Side-chain swaps in a minibinder against a bacterial DUF111 domain-containing protein

Target, the DUF111 domain-containing protein: MTTLVWNLEENATRRHLLAVALLQLPEERRAQVLEAAEAAGVSDGHHHDLGEVNAAIDALAASERAKGDMRAVYRILAEAEAAAHGCTVEETHFHEVGNGEALRNVLAICLAVEALDPDEIAATRVQTGSGTVRCAHGELPIPAPATAAIIARGIPTCERKLEGERCTPTSAAVILHFVQRYDA

Starting binder, 92 residues: SPKRPMGEADAVKVIDIYELLANAAKNPNAVEEVEAILKELQAALTPQTMIDILKALINFVEKSKSIPPEQRKQFLELTRRFLAEAEEAKRQ

Computed backbone of the complex, before any changes:
């Protein structure tokens, strides 16, 4: 009976995804989700590859459902980096998405979705944005190569492009993993 | 402009507050940044919504093990001040 709907026509960042999910919860439950994400024991260390990320996920004080969702999201990220760089998943290296803050941000979304426990997750077409973004590799187009690789796996996008980075590799991976139906 | 219950943009601001609180030890300006966001929320949200947010924030600050003692005192003073203002606004 419960459908989580992500309206992503203007904003498809991880903060927006989290905010929309949390709004479906009473404020006490929102606070509990955010508290749990901080309390789960995410290291502030840097996790360079999928193996290190999965080891960090395995160690978290979180449910197997939340950990499973995190592993799926990070698998998608690793595949996207491999595709963008023309290498294998085993050869990929994480930059910003492998740090503790990034892991905590993904965990928060997974916990919010778990707390809501929707019967279905739907989204609109995704606003990728336009222009350029500065990252560890210098200045990149929007969408970044990793974001574009994930989108190519079946995420429909808005024809009209707004300015700025509106969908990131992390948020695209979350969308690809969780969304079951896109409303065109 | 009329005050409203929490919307998506307001929820993003609340998320930002929790991130500032969690990382307070690394940011000497965290108290001022949280205050600025609370002012924005206070201007936009109903008194009851502000009360609900502020009670949750006070509980989080009280339970946190990562917030340095001086910042913790400042966060509690700040959030309790906003709570008193929201409770007064509700009575009017």
């Amino acid at each position: 009976m419960t459908t989580l709907v992500w309206n992503l026509e203007e904003n498809a960042t991880r903060r927006h995804l989290l905010a929309v999910a949390l709004l479906q919860l009473p404020e006490e439950r929102r606070a509990q989700v955010l508290e749990a994400a901080e309390a789960a024991g995410v290291s502030d260390g840097h996790h360079h590859d999928l193996g290190e990320v999965n080891a960090a996920i395995d160690a978290l004080a979180a449910s197997e459902r939340a950990k499973g969702d995190m592993r799926a999201v990070y698998r998608i990220l690793a595949e996207a980096e491999a595709a963008a760089h023309g290498c294998t998943v085993e050869e990929t290296h994480f930059h910003e998405v492998g740090n503790g803050e990034a892991l905590r941000n993904v965990l928060a979304i997974c916990l919010a979705v778990e707390a809501l426990d929707p019967d279905e997750i739907a989204a609109t077409r995704v606003q990728t944005g336009s222009g350029t973004v500065r990252c560890a590799h210098g200045e990149l187009p929007i969408p970044a190569p990793a974001t574009a690789a994930i989108i190519a796996r079946g995420i429909p996008t808005c024809e009209r492009k707004l300015e700025g980075e509106r969908c990131t590799p992390t948020s695209a991976a979350v969308i690809l993993h969780f969304v079951q139906r896109y409303d065109a | 402009s009329p005050k409203r219950p929490m919307g998506e943009a307001d929820a993003v601001k609340v998320i930002d507050i929790y991130e500032l609180l969690a990382n307070a030890a690394k940011n000497p300006n965290a108290v001022e940044e949280v205050e600025a966001i609370l002012k924005e929320l206070q201007a936009a949200l109903t008194p009851q919504t502000m009360i609900d947010i502020l009670k949750a924030l006070i509980n989080f600050v009280e339970k946190s093990k990562s917030i340095p003692p001086e910042q913790r005192k400042q966060f509690l003073e700040l959030t309790r001040r906003f709570l008193a203002e929201a409770e007064e606004a509700k009575r009017q």

The site was mostly helical, with a greasy patch (target L18, A19, L22, L23 and L34) bordered by basic R14 and R15 and acidic E27, E35 and E38. The binder met it mainly with helices 1 and 3. All structures and binding outcomes here were computed, and nothing was measured. Each mutant was built on the best design so far, called the reference.

The first mutant combined E19→I and K63→R. Binder E19 had formed salt bridges with target R14 and R15, close to the like-charged E101, while K63 grazed target E35. Next to the reference, this mutant was predicted to bind far worse. The binder shifted, I19 lay against target R15, L18, A19 and L22, and R63 found no steady partner. The new packing probably could not replace the lost charge pairing.

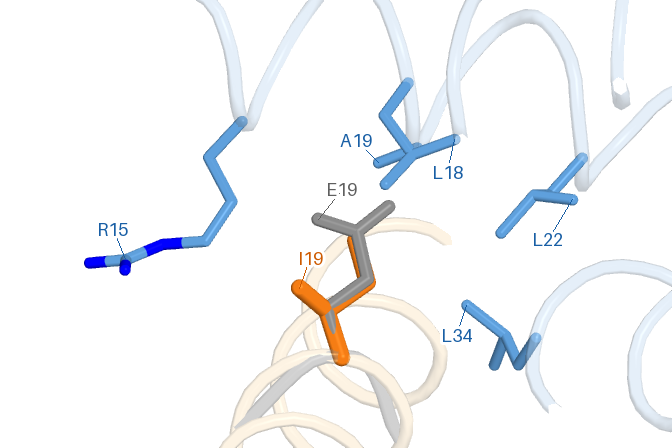
E19→I near target R15, L18, A19 and L22, with the old binder overlaid on the new pose, the old side chain gray, the new one orange and target residues blue. Each close-up shows one of several predicted models, with close polar atoms joined by dashes; the text counts only contacts that most of the models share.

Next came I15→A, K26→N and F60→Y. Binder I15 had rested on target L18, A19 and L22, K26 had brushed D44, and F60 had lain against E35 and E38. With these in place, modelled binding was much weaker. A15 reached only target A19, N26 had no lasting contact, and Y60 hydrogen-bonded to E38. Alanine likely left the greasy patch underfilled.

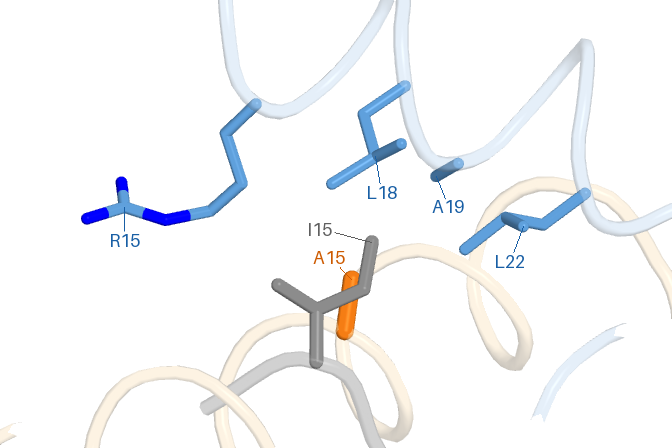
I15→A with target R15, L18, A19 and L22.

E8→L and D16→M replaced a glutamate that skimmed target H16, A19, V20 and L23 and an aspartate paired with target R15. Together they appeared strongly unfavorable in the prediction. No reliable pose emerged, so blaming the lost salt bridge is only a guess.

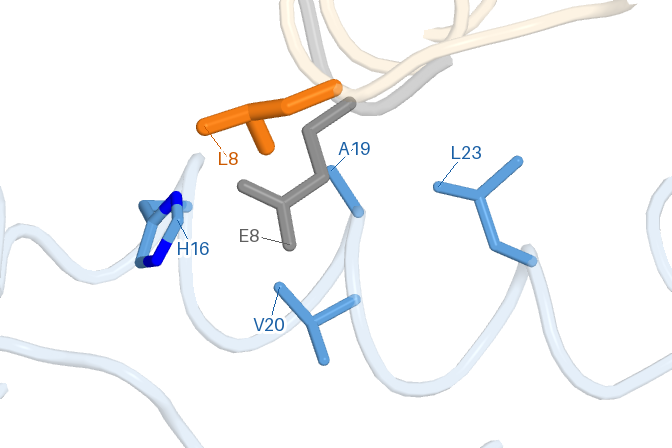
E8→L by target H16, A19, V20 and L23, overlaid on the earlier design's pose.

E8→K was then paired with E19→I, changing that same lightly touching glutamate and the one bridging target R14 and R15. Compared with the reference, predicted binding fell sharply. The model could not place the binder with confidence. Losing two acids and adding a lysine plausibly suited the target's arginines poorly.

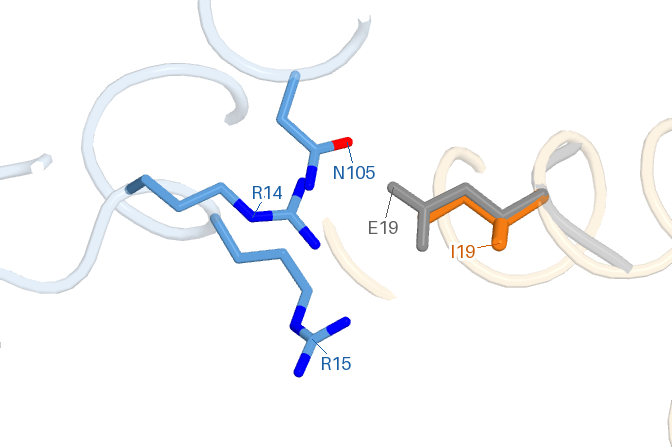
E19→I by target R14, R15 and N105, overlaid on the earlier design's pose.

Another mutant carried V12→E and F75→L. Binder V12 had only just reached target R15 and A19, and F75, in helix 4, had no steady target contact. With both swaps, the binder was expected to bind better, and it became the reference. E12 formed a salt bridge with target R15 and a hydrogen bond with H16, and binder N59 gained a hydrogen bond to target E35. L75 stayed off the interface, so the added acid was the likelier cause, though it was not tested alone.

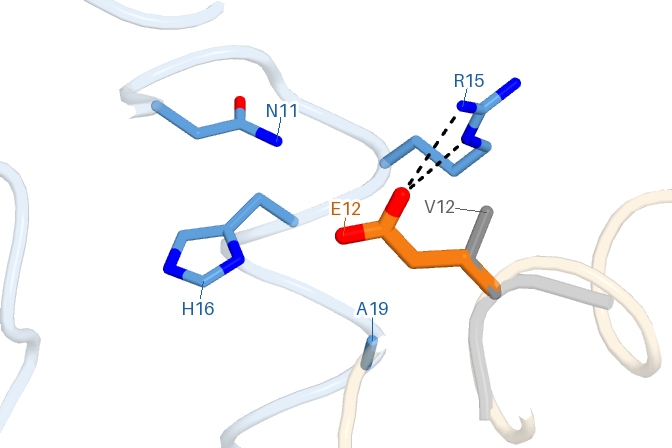
V12→E with target N11, R15, H16 and A19.

A11→K, E19→N and K63→I followed. Binder A11 had sat on target A19 and L23, E19 had paired with R14, and K63 now had no regular partner. As a set, they looked very damaging to computed binding. There was no trustworthy pose. A charge on the greasy patch and the missing acid at 19 were both reasonable suspects.

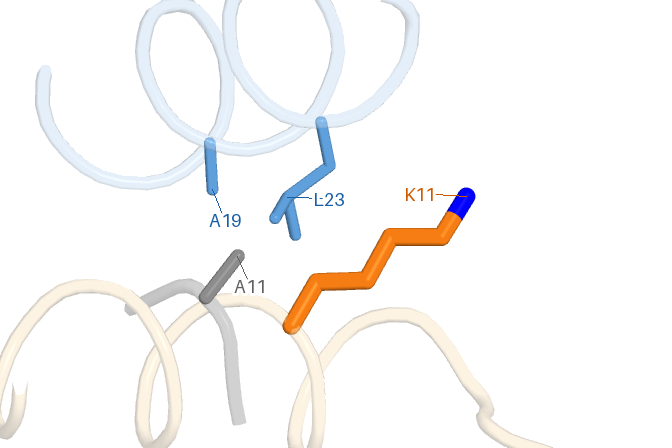
A11→K with target A19 and L23.

E12→Y and D16→N changed two acids that paired with target R15, with E12 also bonding to H16. Against the reference, the mutant was predicted to bind much more weakly. Y12 hydrogen-bonded to target N11 and H16, and N16 to R15. Neutral hydrogen bonds were apparently a poor substitute for salt bridges here.

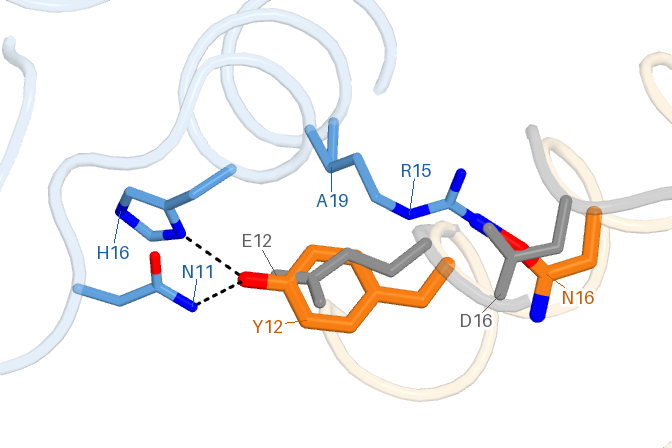
E12→Y and D16→N with target N11, R15, H16 and A19.

Then came E8→Q, D16→H and D52→N. Binder E8 had leaned on target V20 and L23, D16 had paired with R15, and D52 had touched E27. With these swaps, modelled binding was worse. Q8 kept its neighbors, N52 added a hydrogen bond to target E27, and H16 of the binder touched target R15 without a salt bridge. That missing bridge was the most evident cost.

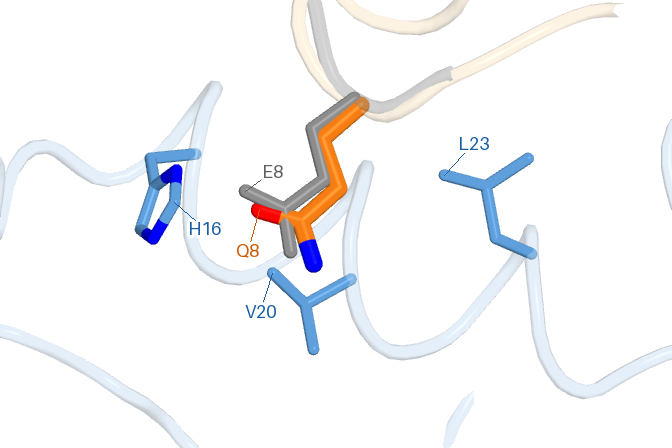
E8→Q with target H16, V20 and L23.

E12→R and K63→L altered the glutamate holding target R15 and H16, and a lysine with no stable contact. The pair appeared to disfavor predicted binding heavily. No convincing pose was found, perhaps because an arginine at 12 would repel target R15.

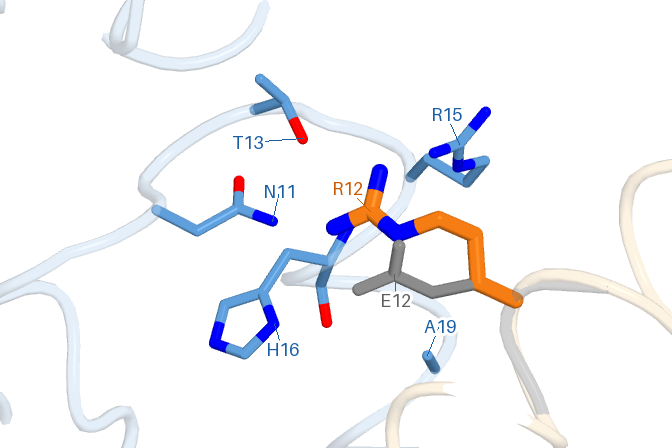
E12→R by target N11, T13, R15, H16 and A19, overlaid on the earlier design's pose.

In A11→I, I15→E and F60→K, the old residues had covered target A19 and L23, then L18, A19 and L22, then E35 and E38, respectively. Beside the reference, this mutant was computed to bind far worse. The binder moved, with I11 adding target L22, E15 pairing with R14 and K60 pairing with E38. The new salt bridges probably did not repay the loss of a hydrophobic side chain at 15.

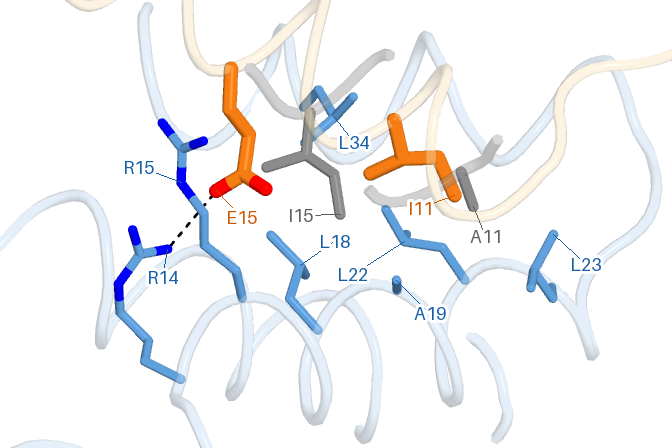
I15→E and A11→I with target R14, R15, L18, A19, L22, L23 and L34.

E8→Q returned alongside K26→Y. Binder E8 had contacted target V20 and L23, and K26 had barely reached D44. With both in place, expected binding dropped a long way. Q8 hydrogen-bonded to target H16 while binder E12 lost its bond to that histidine, and Y26 made no steady contact. Competition for H16 was possible, but the contacts did not explain so large a drop.

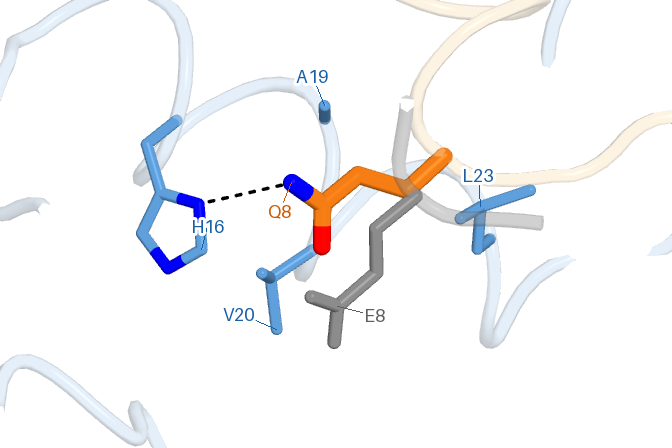
E8→Q with target H16, A19, V20 and L23.

N23→M and D52→T involved an asparagine that grazed target E101 and R104 and an aspartate lying against target E27. Together they appeared to favor binding in the model, and both were carried forward. M23 only brushed target R104, and T52 still rested on E27. Removing an acid beside an acid may have eased repulsion, although neutral N52 had appeared in a losing mutant with other swaps, and M23 could have contributed.

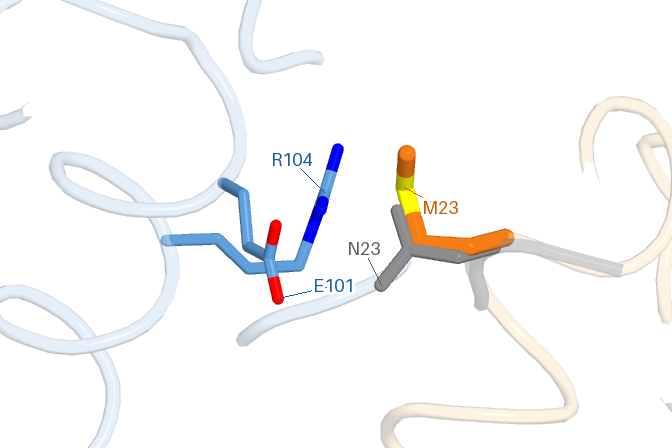
N23→M with target E101 and R104.

I15→D came with A86→D. Binder I15 had packed against target R15, L18, A19 and L22, while A86 in helix 4 had no steady contact. Relative to the reference, predicted binding was far poorer. The pose could not be settled, as might be expected from forcing a carboxylate against leucines.

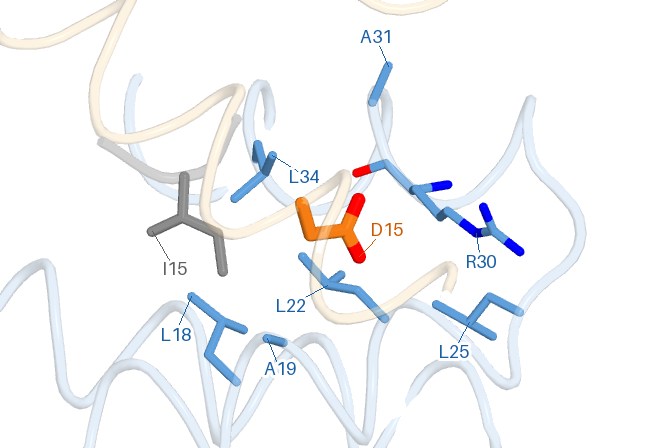
I15→D by target L18, A19, L22, L25, R30, A31 and L34, overlaid on the earlier design's pose.

Y18→N and A22→F changed a tyrosine resting on target L34 and an alanine just within reach of target E38 and R104. With these two, the binder was modelled as binding far worse. No dependable pose resulted. Lost packing at 18 or crowding at 22 could each have been responsible.

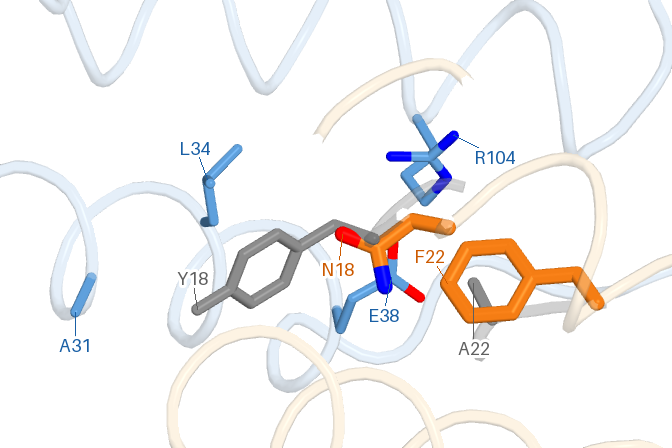
A22→F and Y18→N with target A31, L34, E38 and R104.

I15→F and E19→S replaced the isoleucine on the greasy patch and the glutamate paired with target R14. The combination looked strongly unfavorable for computed binding. F15 touched target L18, L34 and N105 but not A19 or L22, S19 had no steady partner, and binder E12 lost its hydrogen bonds to target N11 and H16. The ring may have fitted badly, but the lost acid confounded that reading.

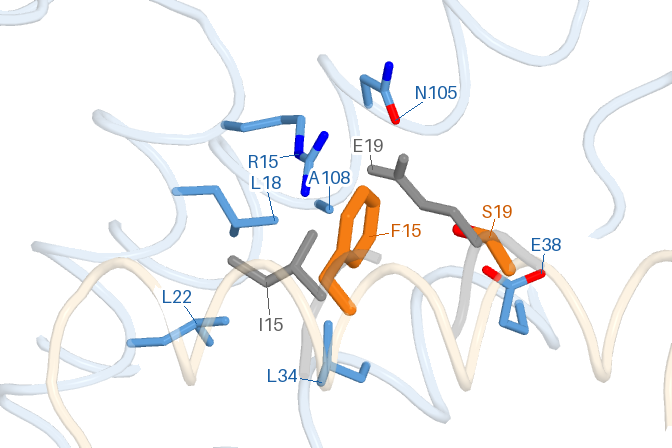
I15→F and E19→S with target R15, L18, L22, L34, E38, N105 and A108.

A11→L, L21→M and A56→N were tried together. Binder A11 had sat on target A19 and L23, L21 had no steady contact, and A56 had skimmed A31 and E35. Next to the reference, the mutant was predicted to bind better, and it took over. L11 extended to target L22 and R30, N56 settled on A31, and M21 stayed clear. Binder S64 gained a hydrogen bond to target E38, while M6 lost contact with L23. Fuller coverage of the greasy patch was a plausible reason. Isoleucine at 11 had also reached L22 in a losing mutant, but that one lacked I15.

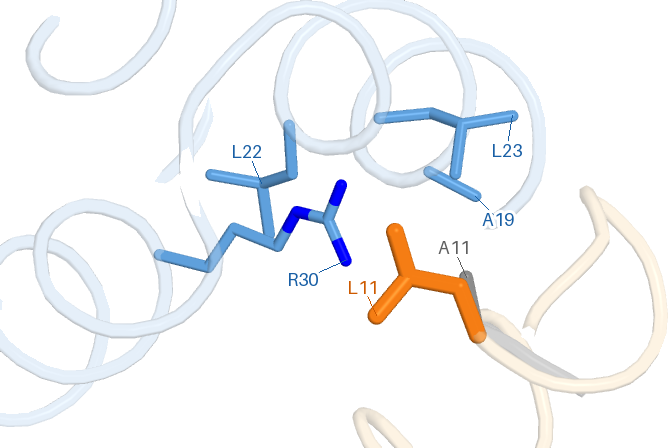
A11→L with target A19, L22, L23 and R30.

That mutant was the best overall, with a confidently modelled interface and far better predicted binding than the start. It carried A11→L, V12→E, L21→M, N23→M, D52→T, A56→N and F75→L.

Final binder: SPKRPMGEADLEKVIDIYELMAMAAKNPNAVEEVEAILKELQAALTPQTMITILKNLINFVEKSKSIPPEQRKQLLELTRRFLAEAEEAKRQ

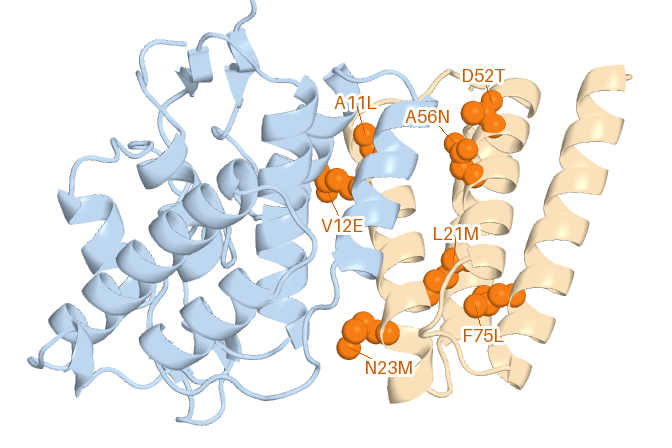
The whole final complex, with the target pale blue, the binder pale orange and side chains that differ from the start as orange spheres.

No swap was tested alone, so the lessons are inferences. The predictions favored aliphatic side chains on target L18, A19, L22 and L23, namely binder I15 with L11 beside it, and Y18 over target L34. They also favored acids along the target's basic edge, with binder D16 pairing with R15, E19 with R14 and R15, and E12 holding H16, although the salt bridge from E12 was absent in the final model. Binder E8 was best left against target V20 and L23. Facing target E27, E35 and E38, the favored design used uncharged residues: T52, N59, F60, S64 and S66. The things to avoid, going by these predictions, were charged, tiny or aromatic residues at 15, lysine at 11, arginine or tyrosine at 12, possibly bulk at 22, and giving up the acid at 16 or 19.